# Fitting a helical minibinder to cystatin-B

How does a binder grip a surface that is comfortable in water? This site on cystatin-B, a cysteine protease inhibitor, here from a percomorph fish, is built largely from loops and one face of a helix. Many of its side chains are polar or charged, and covering such groups means paying for the water they lose.

The target sequence: MPNQTHRCCGGTSEVKPADQKIQDIADSVKSQVEEKAGKKYCKFLVKSYKSQVVAGTNFFMKVSVSLKEDHIHVRVFQGLPHTGGALEVHGLQESKSHHDPIEYF

The starting design, a 91-residue minibinder: SNHERARRLDRVADEIEDEMERFMDKIDRELERRRGRGIERVFERELGKLKAKVERKVKELTAEDAKKVMEDMAEVFAQMKGDFRRALANQ

Structure prediction before any mutation:
């Protein structure tokens, strides 16, 4: 059997719990997300995320935005250090629950 | 009943979110009005009021639901402080 440390097709990590670094990224792009969603979020807390290395890194984040079970999934691209590590929101999925898995999008 | 418990949790969550929105609106207006002067004291005072309101509202819930809400709110309060400090640093 081949050794099993490969990234699979679709190229994302296992789901990871939120840490301070991913929350800092979310905070940095909160206004971009609000602009795309057309609303303001009083709560914007990452619960979990996946990452994908692609000449930079894509982060696929599950963000809790309500005290109810309302979540959004956000895709953020972080550029390489020589580009300043710029953060860009590349996708948004609204009306998610905590049960909805983070899927590639 | 589970339906009554769920309705009560839903209503309390809505009320807390309304209070959070009022808090954020007030801080935004005070930032604009004061040009940042004395805003740290206003922020801490208004955050204290919000915390007290949340604590009162969760008393309507079961102990289990209240604990869950307060755990979520502790994270939210920390987030609000961090967001506020970043906003001041960028003025």
């Amino acid at each position: 059997m081949p050794n099993q440390t490969h990234r699979c097709c679709g190229g994302t990590s296992e789901v990871k719990p939120a840490d301070q670094k991913i929350q800092d990224i979310a905070d940095s792009v909160k206004s971009q997300v609000e602009e795309k969603a057309g609303k303001k979020y009083c709560k914007f807390l990452v619960k979990s995320y996946k990452s994908q290395v692609v000449a930079g890194t894509n982060f696929f984040m599950k963000v809790s935005v309500s005290l109810k079970e309302d979540h959004i999934h956000v895709r953020v691209f972080q550029g390489l250090p020589h580009t300043g590590g710029a953060l860009e929101v590349h996708g948004l999925q609204e009306s998610k629950s905590h049960h909805d898995p983070i899927e590639y999008f | 009943s589970n339906h009554e418990r769920a309705r009560r949790l839903d209503r309390v969550a809505d009320e807390i979110e309304d209070e959070m929105e009022r808090f954020m609106d007030k801080i935004d207006r005070e930032l604009e009005r004061r040009r940042g002067r004395g805003i740290e004291r206003v922020f801490e005072r208004e955050l204290g009021k919000l915390k007290a309101k949340v604590e009162r509202k969760v008393k309507e819930l079961t102990a289990e639901d209240a604990k869950k809400v307060m755990e979520d709110m502790a994270e939210v309060f920390a987030q609000m402080k961090g967001d506020f400090r970043r906003a001041l640093a960028n003025q």

Every structure and outcome here is computed, not measured in an assay. Each mutant puts one or two substitutions into the running best binder and is judged against it.

## 1. Ala13→Leu

Is Ala13→Leu worth synthesizing if the goal is tighter binding? Very likely: the prediction improves greatly. The starting design cannot be placed on the target with any certainty, whereas this mutant settles with Leu13, on helix 1, against the target's Leu67 and Lys68. Leucine probably supplies a nonpolar foothold that alanine is too short to offer. The mutant becomes the running best.

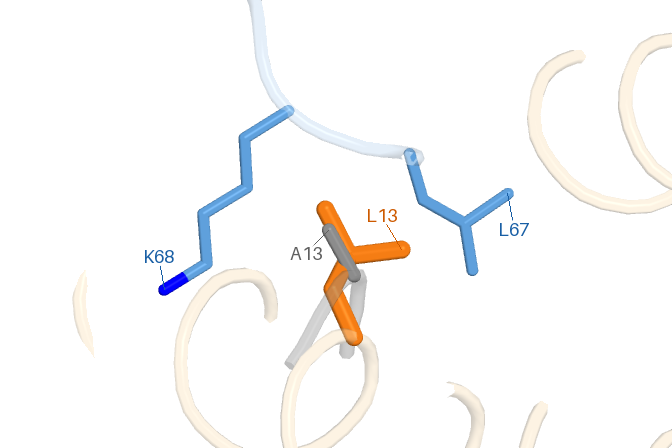
Ala13→Leu beside the target's Leu67 and Lys68, with the old side chain gray, the new one orange and target residues blue. Dashes in these pictures mark polar contacts in a single prediction; only those that persist from model to model count as bonds in the text.

## 2. Glu21→His/Asp25→Asn

Is Glu21→His/Asp25→Asn good or bad for binding? Good, by the prediction. Neither of the old helix 1 residues holds a steady contact with the target. His21 now grazes the target's Lys40 and Cys42, Asn25 stays clear, and the binder's Glu17 gains packing against Cys42. Removing two negative charges may help the helix settle, but the credit cannot be divided. Both substitutions carry forward.

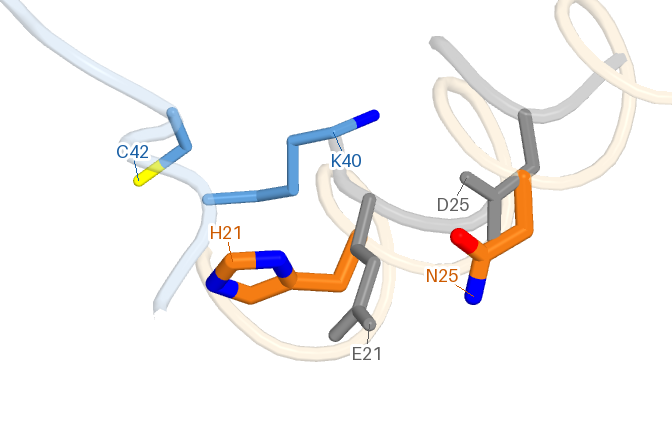
Glu21→His/Asp25→Asn with the target's Lys40 and Cys42.

## 3. Met24→Ile/Arg86→Tyr

What is the verdict on Met24→Ile/Arg86→Tyr? Unfavorable: predicted binding is much weaker. On helix 1, Ile24 still meets the target's Cys42, as methionine does, and the binder's His21 now rests there too. On helix 3, Arg86 packs and forms a salt bridge with the target's Asp27, while Tyr86 only brushes neighboring Ser28. The lost charge pair is a plausible cause, though isoleucine may contribute. Neither substitution is kept.

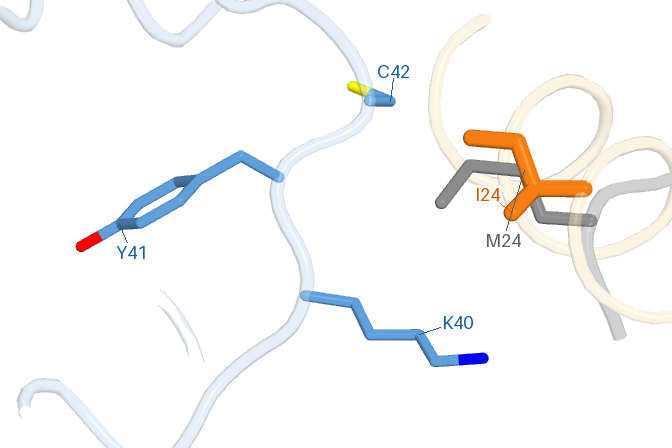
Met24→Ile with the target's Lys40, Tyr41 and Cys42.

## 4. Asp14→Trp/Glu17→Lys

Is Asp14→Trp/Glu17→Lys a good idea or a bad one? A bad one; predicted binding drops sharply. In the running best, Asp14 forms a salt bridge with the target's Lys68. Glu17, a turn along helix 1, lies against the target's Cys42, Ser66 and Leu67 and hydrogen-bonds to the Leu67 backbone. The mutant has no reliable placement and is discarded. Trading two acids for a bulky ring and a positive charge probably suits this lysine-bearing loop poorly.

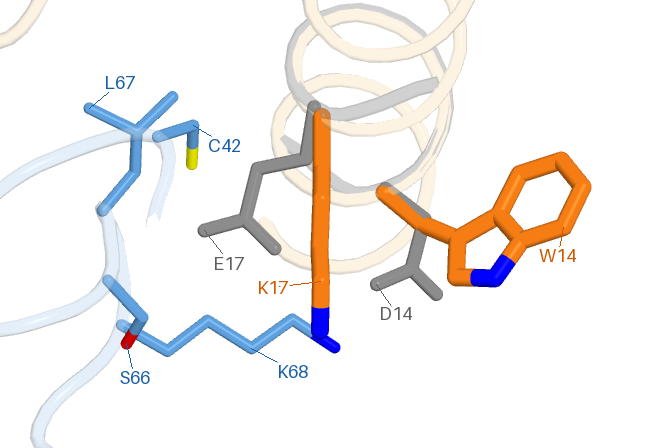
Asp14→Trp/Glu17→Lys laid onto the earlier design's pose, with the target's Cys42, Ser66, Leu67 and Lys68.

## 5. Val76→Thr

Is Val76→Thr worth making for a tighter grip? No, it is expected to bind worse. Val76, on helix 3, sits against the target's Lys43, while threonine only skims that residue and Cys42. The two side chains have nearly the same shape, but threonine has a hydroxyl in place of a methyl, which likely makes it a poorer partner for lysine's hydrocarbon stem. Valine stays.

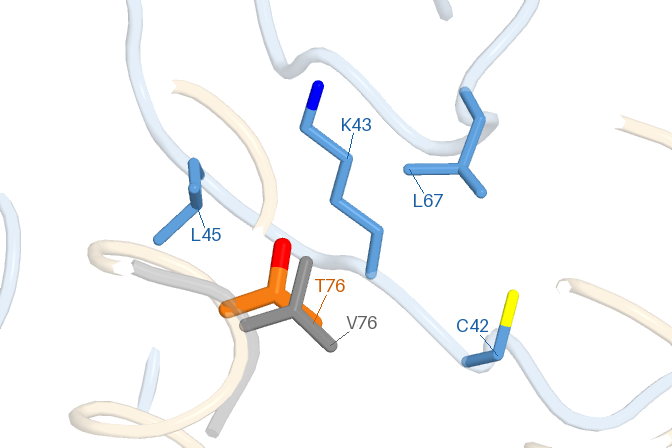
Val76→Thr with the target's Cys42, Lys43, Leu45 and Leu67.

## 6. Asp14→Glu/Glu17→Leu

Good or bad for binding: Asp14→Glu/Glu17→Leu? Very bad, in the prediction. No dependable complex emerges to replace the one in which Asp14 pairs with the target's Lys68 and Glu17 bonds to its Leu67 backbone. Position 14 keeps its charge, so suspicion falls on Leu17, whose side chain can offer neither charge nor a hydrogen bond. The longer acid at 14 could also matter, and both substitutions are dropped.

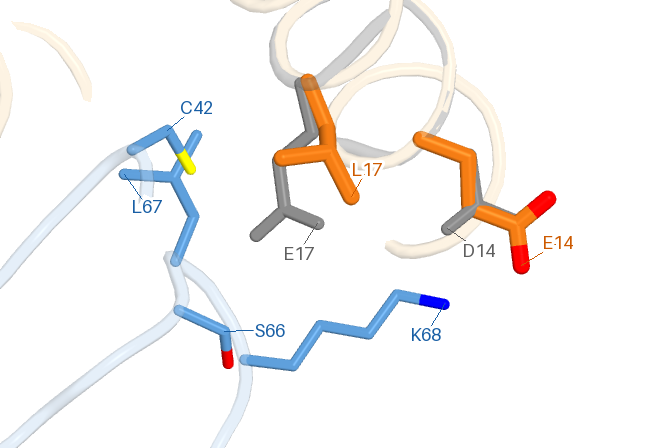
Asp14→Glu/Glu17→Leu overlaid on the earlier design's pose, with the target's Cys42, Ser66, Leu67 and Lys68.

## 7. Ile16→Leu/Arg86→Leu

How does the verdict fall on Ile16→Leu/Arg86→Leu? Unfavorably, with weaker computed binding. Position 16, on helix 1, leans on the target's Leu67 with either side chain. Leu86, however, hardly reaches the target's Asp27 and cannot replace arginine's salt bridge. That looks like the costlier change, although this pair alone cannot show it. The running best stands.

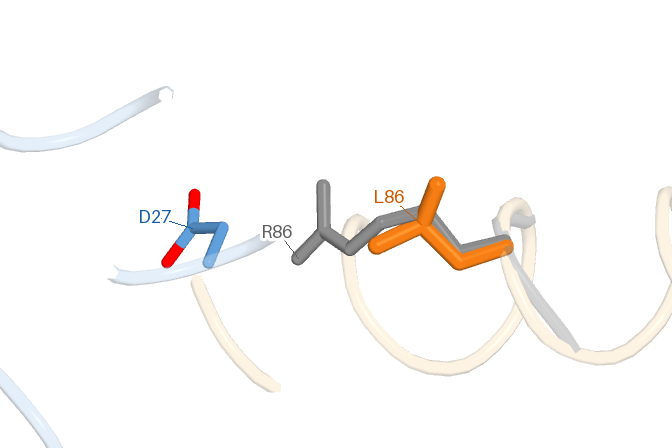
Arg86→Leu with the target's Asp27.

## 8. Met20→Tyr

Met20→Tyr: good idea or bad? Bad; modelled affinity falls. Met20, on helix 1, touches the target's Cys42 and Leu67. Tyrosine keeps Cys42, gives up Leu67 and reaches the target's Tyr41, packing against it and hydrogen-bonding to its backbone. Meanwhile, the binder's Glu17 loses the target's Ser66, and its Met24 loses Cys42. The rigid ring seems to win contacts at its neighbors' expense, so methionine remains.

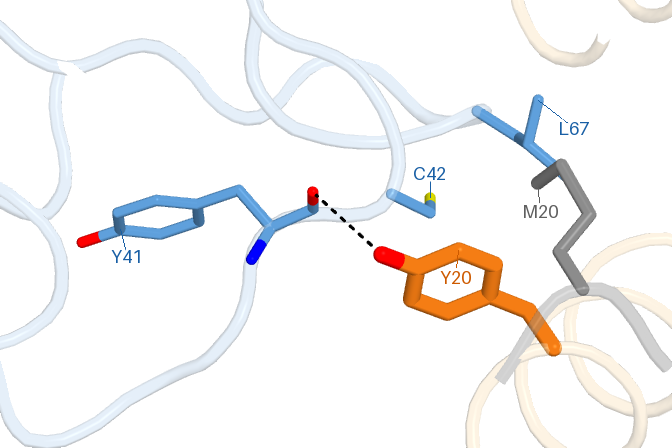
Met20→Tyr with the target's Tyr41, Cys42 and Leu67.

## 9. Arg86→Gly

Would Arg86→Gly be worth synthesizing? No, the prediction is for weaker binding. Glycine loses both the packing and the salt bridge with the target's Asp27, and a new bridge from the binder's Glu75 to the target's Lys47 does not compensate. The missing charge pair is again a likely cause, though glycine can also loosen a helix. Arginine is retained.

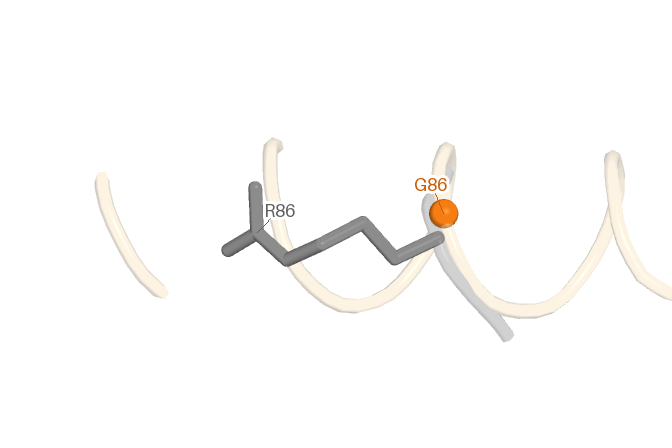
Arg86→Gly, with the old binder laid onto the new pose and no target residue close enough to draw.

## 10. Glu17→Phe

Is Glu17→Phe good or bad for binding? Bad, by a wide predicted margin. Glutamate fits among the target's Cys42, Ser66 and Leu67, but with phenylalanine the binder finds no convincing position. The ring is bulky, uncharged and unable to make the backbone hydrogen bond, any of which could be responsible. Changing position 17 alone is enough to undo the modelled complex, and Glu17 stays.

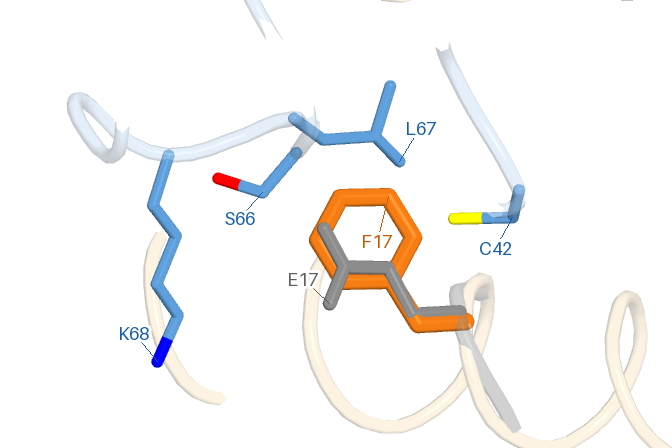
Glu17→Phe superimposed on the earlier design's pose, with the target's Cys42, Ser66, Leu67 and Lys68.

## 11. Arg86→Leu

What is the verdict on Arg86→Leu by itself? Unfavorable: binding is predicted to weaken. Leucine does lie against the target's Asp27 this time, and the binder's His21 gains packing with the target's Cys42, but the salt bridge is gone. Together with the tyrosine and glycine mutants, this suggests that position 86 benefits from a long, positively charged side chain. The running best is unchanged.

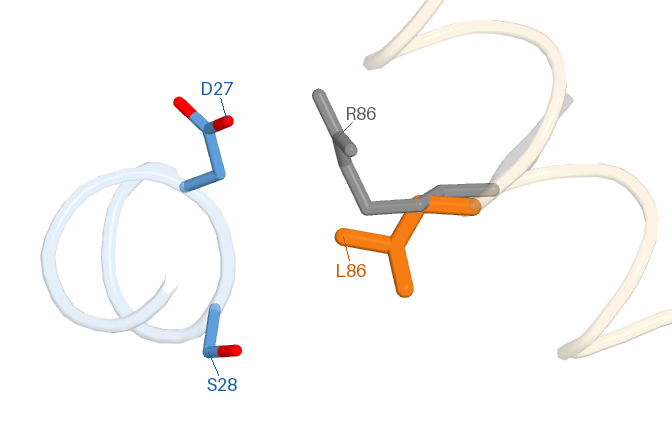
Arg86→Leu with the target's Asp27 and Ser28.

## 12. Asp72→Glu/Met80→His

Is Asp72→Glu/Met80→His a good idea or a bad one? A good one; predicted affinity rises. Asp72 only just reaches the target's Lys43 and Leu67, while glutamate, one methylene longer, packs against both and forms a salt bridge with Lys43. Met80 has no steady partner, but histidine meets the target's Cys42 and hydrogen-bonds to its backbone. Either helix 3 substitution could explain the gain, and both join the running best.

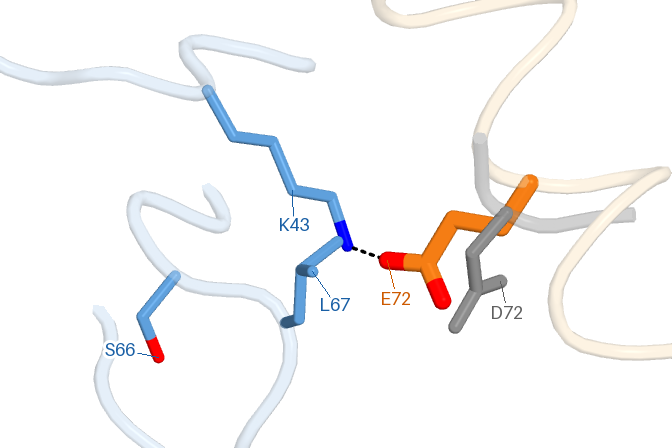
Asp72→Glu with the target's Lys43, Ser66 and Leu67.

## 13. Met24→Gln

Does Met24→Gln merit synthesis as a tighter binder? No, it is expected to bind far worse. Met24 rests on the target's Lys40 and Cys42, whereas glutamine makes no lasting contact. The salt bridge from the binder's Arg86 to the target's Asp27 also disappears. Glutamine is similar in length, so the likely trouble is its polar amide, which may prefer water to this patch. Methionine is kept.

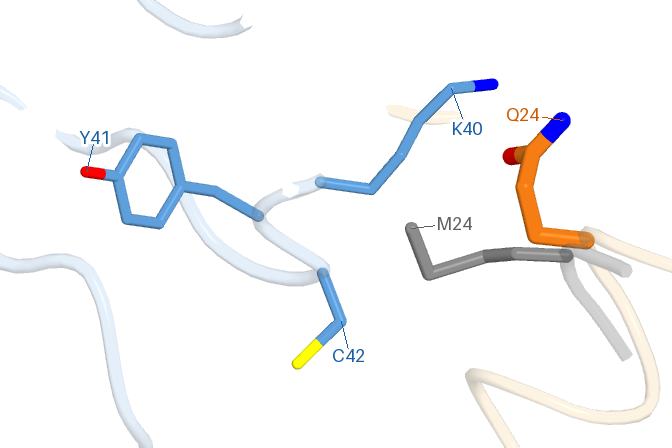
Met24→Gln with the target's Lys40, Tyr41 and Cys42.

## 14. Glu75→Trp

Good or bad for binding: Glu75→Trp? Good, as computed. Glu75, on helix 3, lies against Leu45 on a target strand. Tryptophan keeps that contact and extends to Gln23 on the target's helix, and its broad ring probably covers the leucine better than an acid can. The mutant becomes the running best even though the binder's Met20 and Glu72 lose packing with the target's Leu67 and Lys43, respectively.

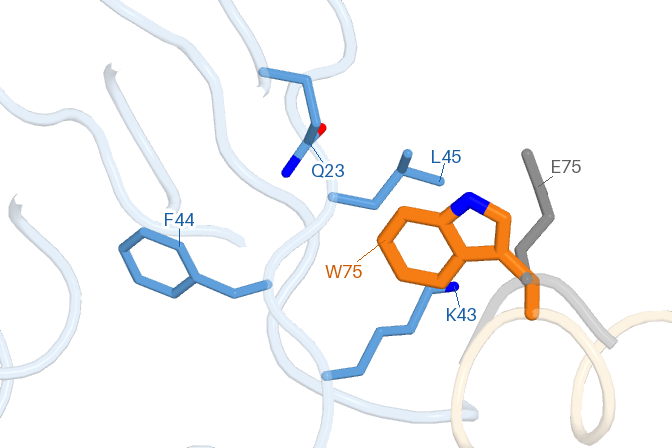
Glu75→Trp with the target's Gln23, Lys43, Phe44 and Leu45.

## 15. Glu17→Gln

What is the binding verdict on Glu17→Gln? Strongly unfavorable, in the prediction. Glutamine still touches the target's Cys42 and bonds to its Leu67 backbone, but no longer packs against Ser66 or Leu67. The binder shifts, and its Leu13 loses the target's Lys68. The hydrogen bond alone appears insufficient: negative charge, absent from every replacement tried here, probably helps seat the helix. Glutamate stays.

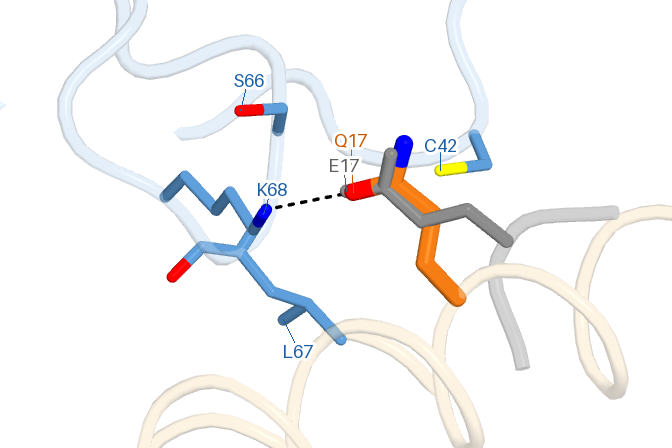
Glu17→Gln with the target's Cys42, Ser66, Leu67 and Lys68.

## 16. Met20→Leu/His80→Arg

Met20→Leu/His80→Arg: good idea or bad? Neither, really; predicted binding holds about steady. Both new residues preserve packing with the target's Cys42, and Arg80 keeps the backbone hydrogen bond. The binder's His21 and Trp75 gain contact with the target's Cys42 and Phe44, respectively, but Arg80 brings a positive charge close to the target's Lys30. Gains and repulsion may cancel, and the pair is not adopted.

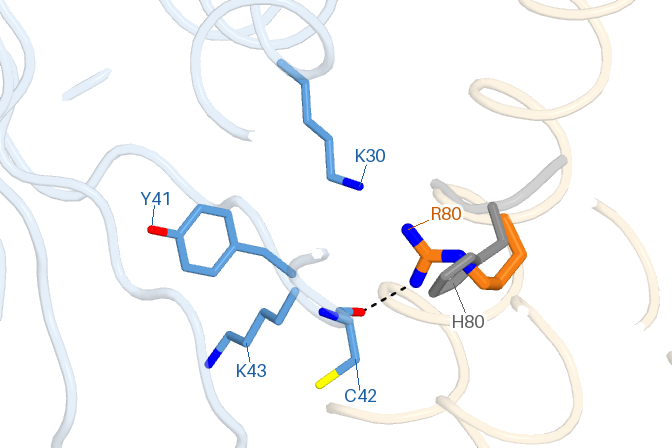
His80→Arg with the target's Lys30, Tyr41, Cys42 and Lys43.

## What this target wants

The best design overall is mutant 14, which carries Ala13→Leu/Glu21→His/Asp25→Asn/Asp72→Glu/Glu75→Trp/Met80→His. Its predicted binding is far better than that of the starting design, and its interface is modelled with confidence.

Its sequence: SNHERARRLDRVLDEIEDEMHRFMNKIDRELERRRGRGIERVFERELGKLKAKVERKVKELTAEDAKKVMEEMAWVFAQHKGDFRRALANQ

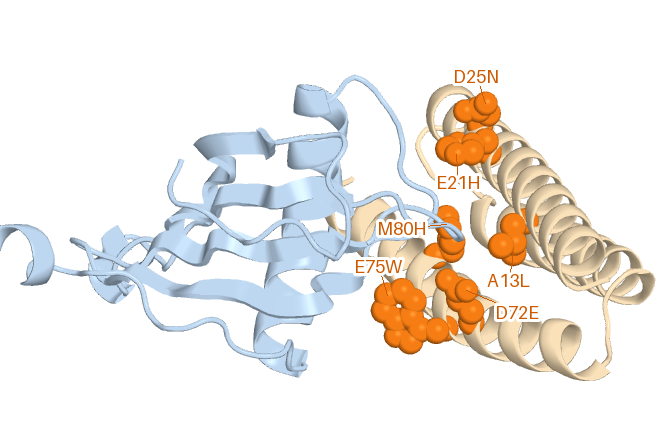
The whole final complex, with the target pale blue, the binder pale orange and side chains that differ from the start as orange spheres.

The predictions favor a binder that lays helices 1 and 3 across the target loops bearing Cys42 and Leu67. On helix 1, they favor glutamate at 17, bonded to the target's backbone and flanked by nonpolar side chains at 13, 16, 20 and 24. On helix 3, they favor tryptophan at 75 and valine at 76, along with Glu72 and His80, which are supported only as a pair.

Around this core, the modelled charges are complementary. The binder's Asp10 and Asp14 pair with the target's Lys68, and its Asp28, Glu72 and Asp83 pair with the target's Lys40, Lys43 and Lys30, respectively, though none of these acids is tested alone. Arginine is preferred at binder position 86, even if the final model shows it packing against the target's Asp27 without a salt bridge.

The predictions argue against replacing Glu17, even with its amide, and against polar side chains at 24 or 76, a bulky ring at 20 or an uncharged residue at 86.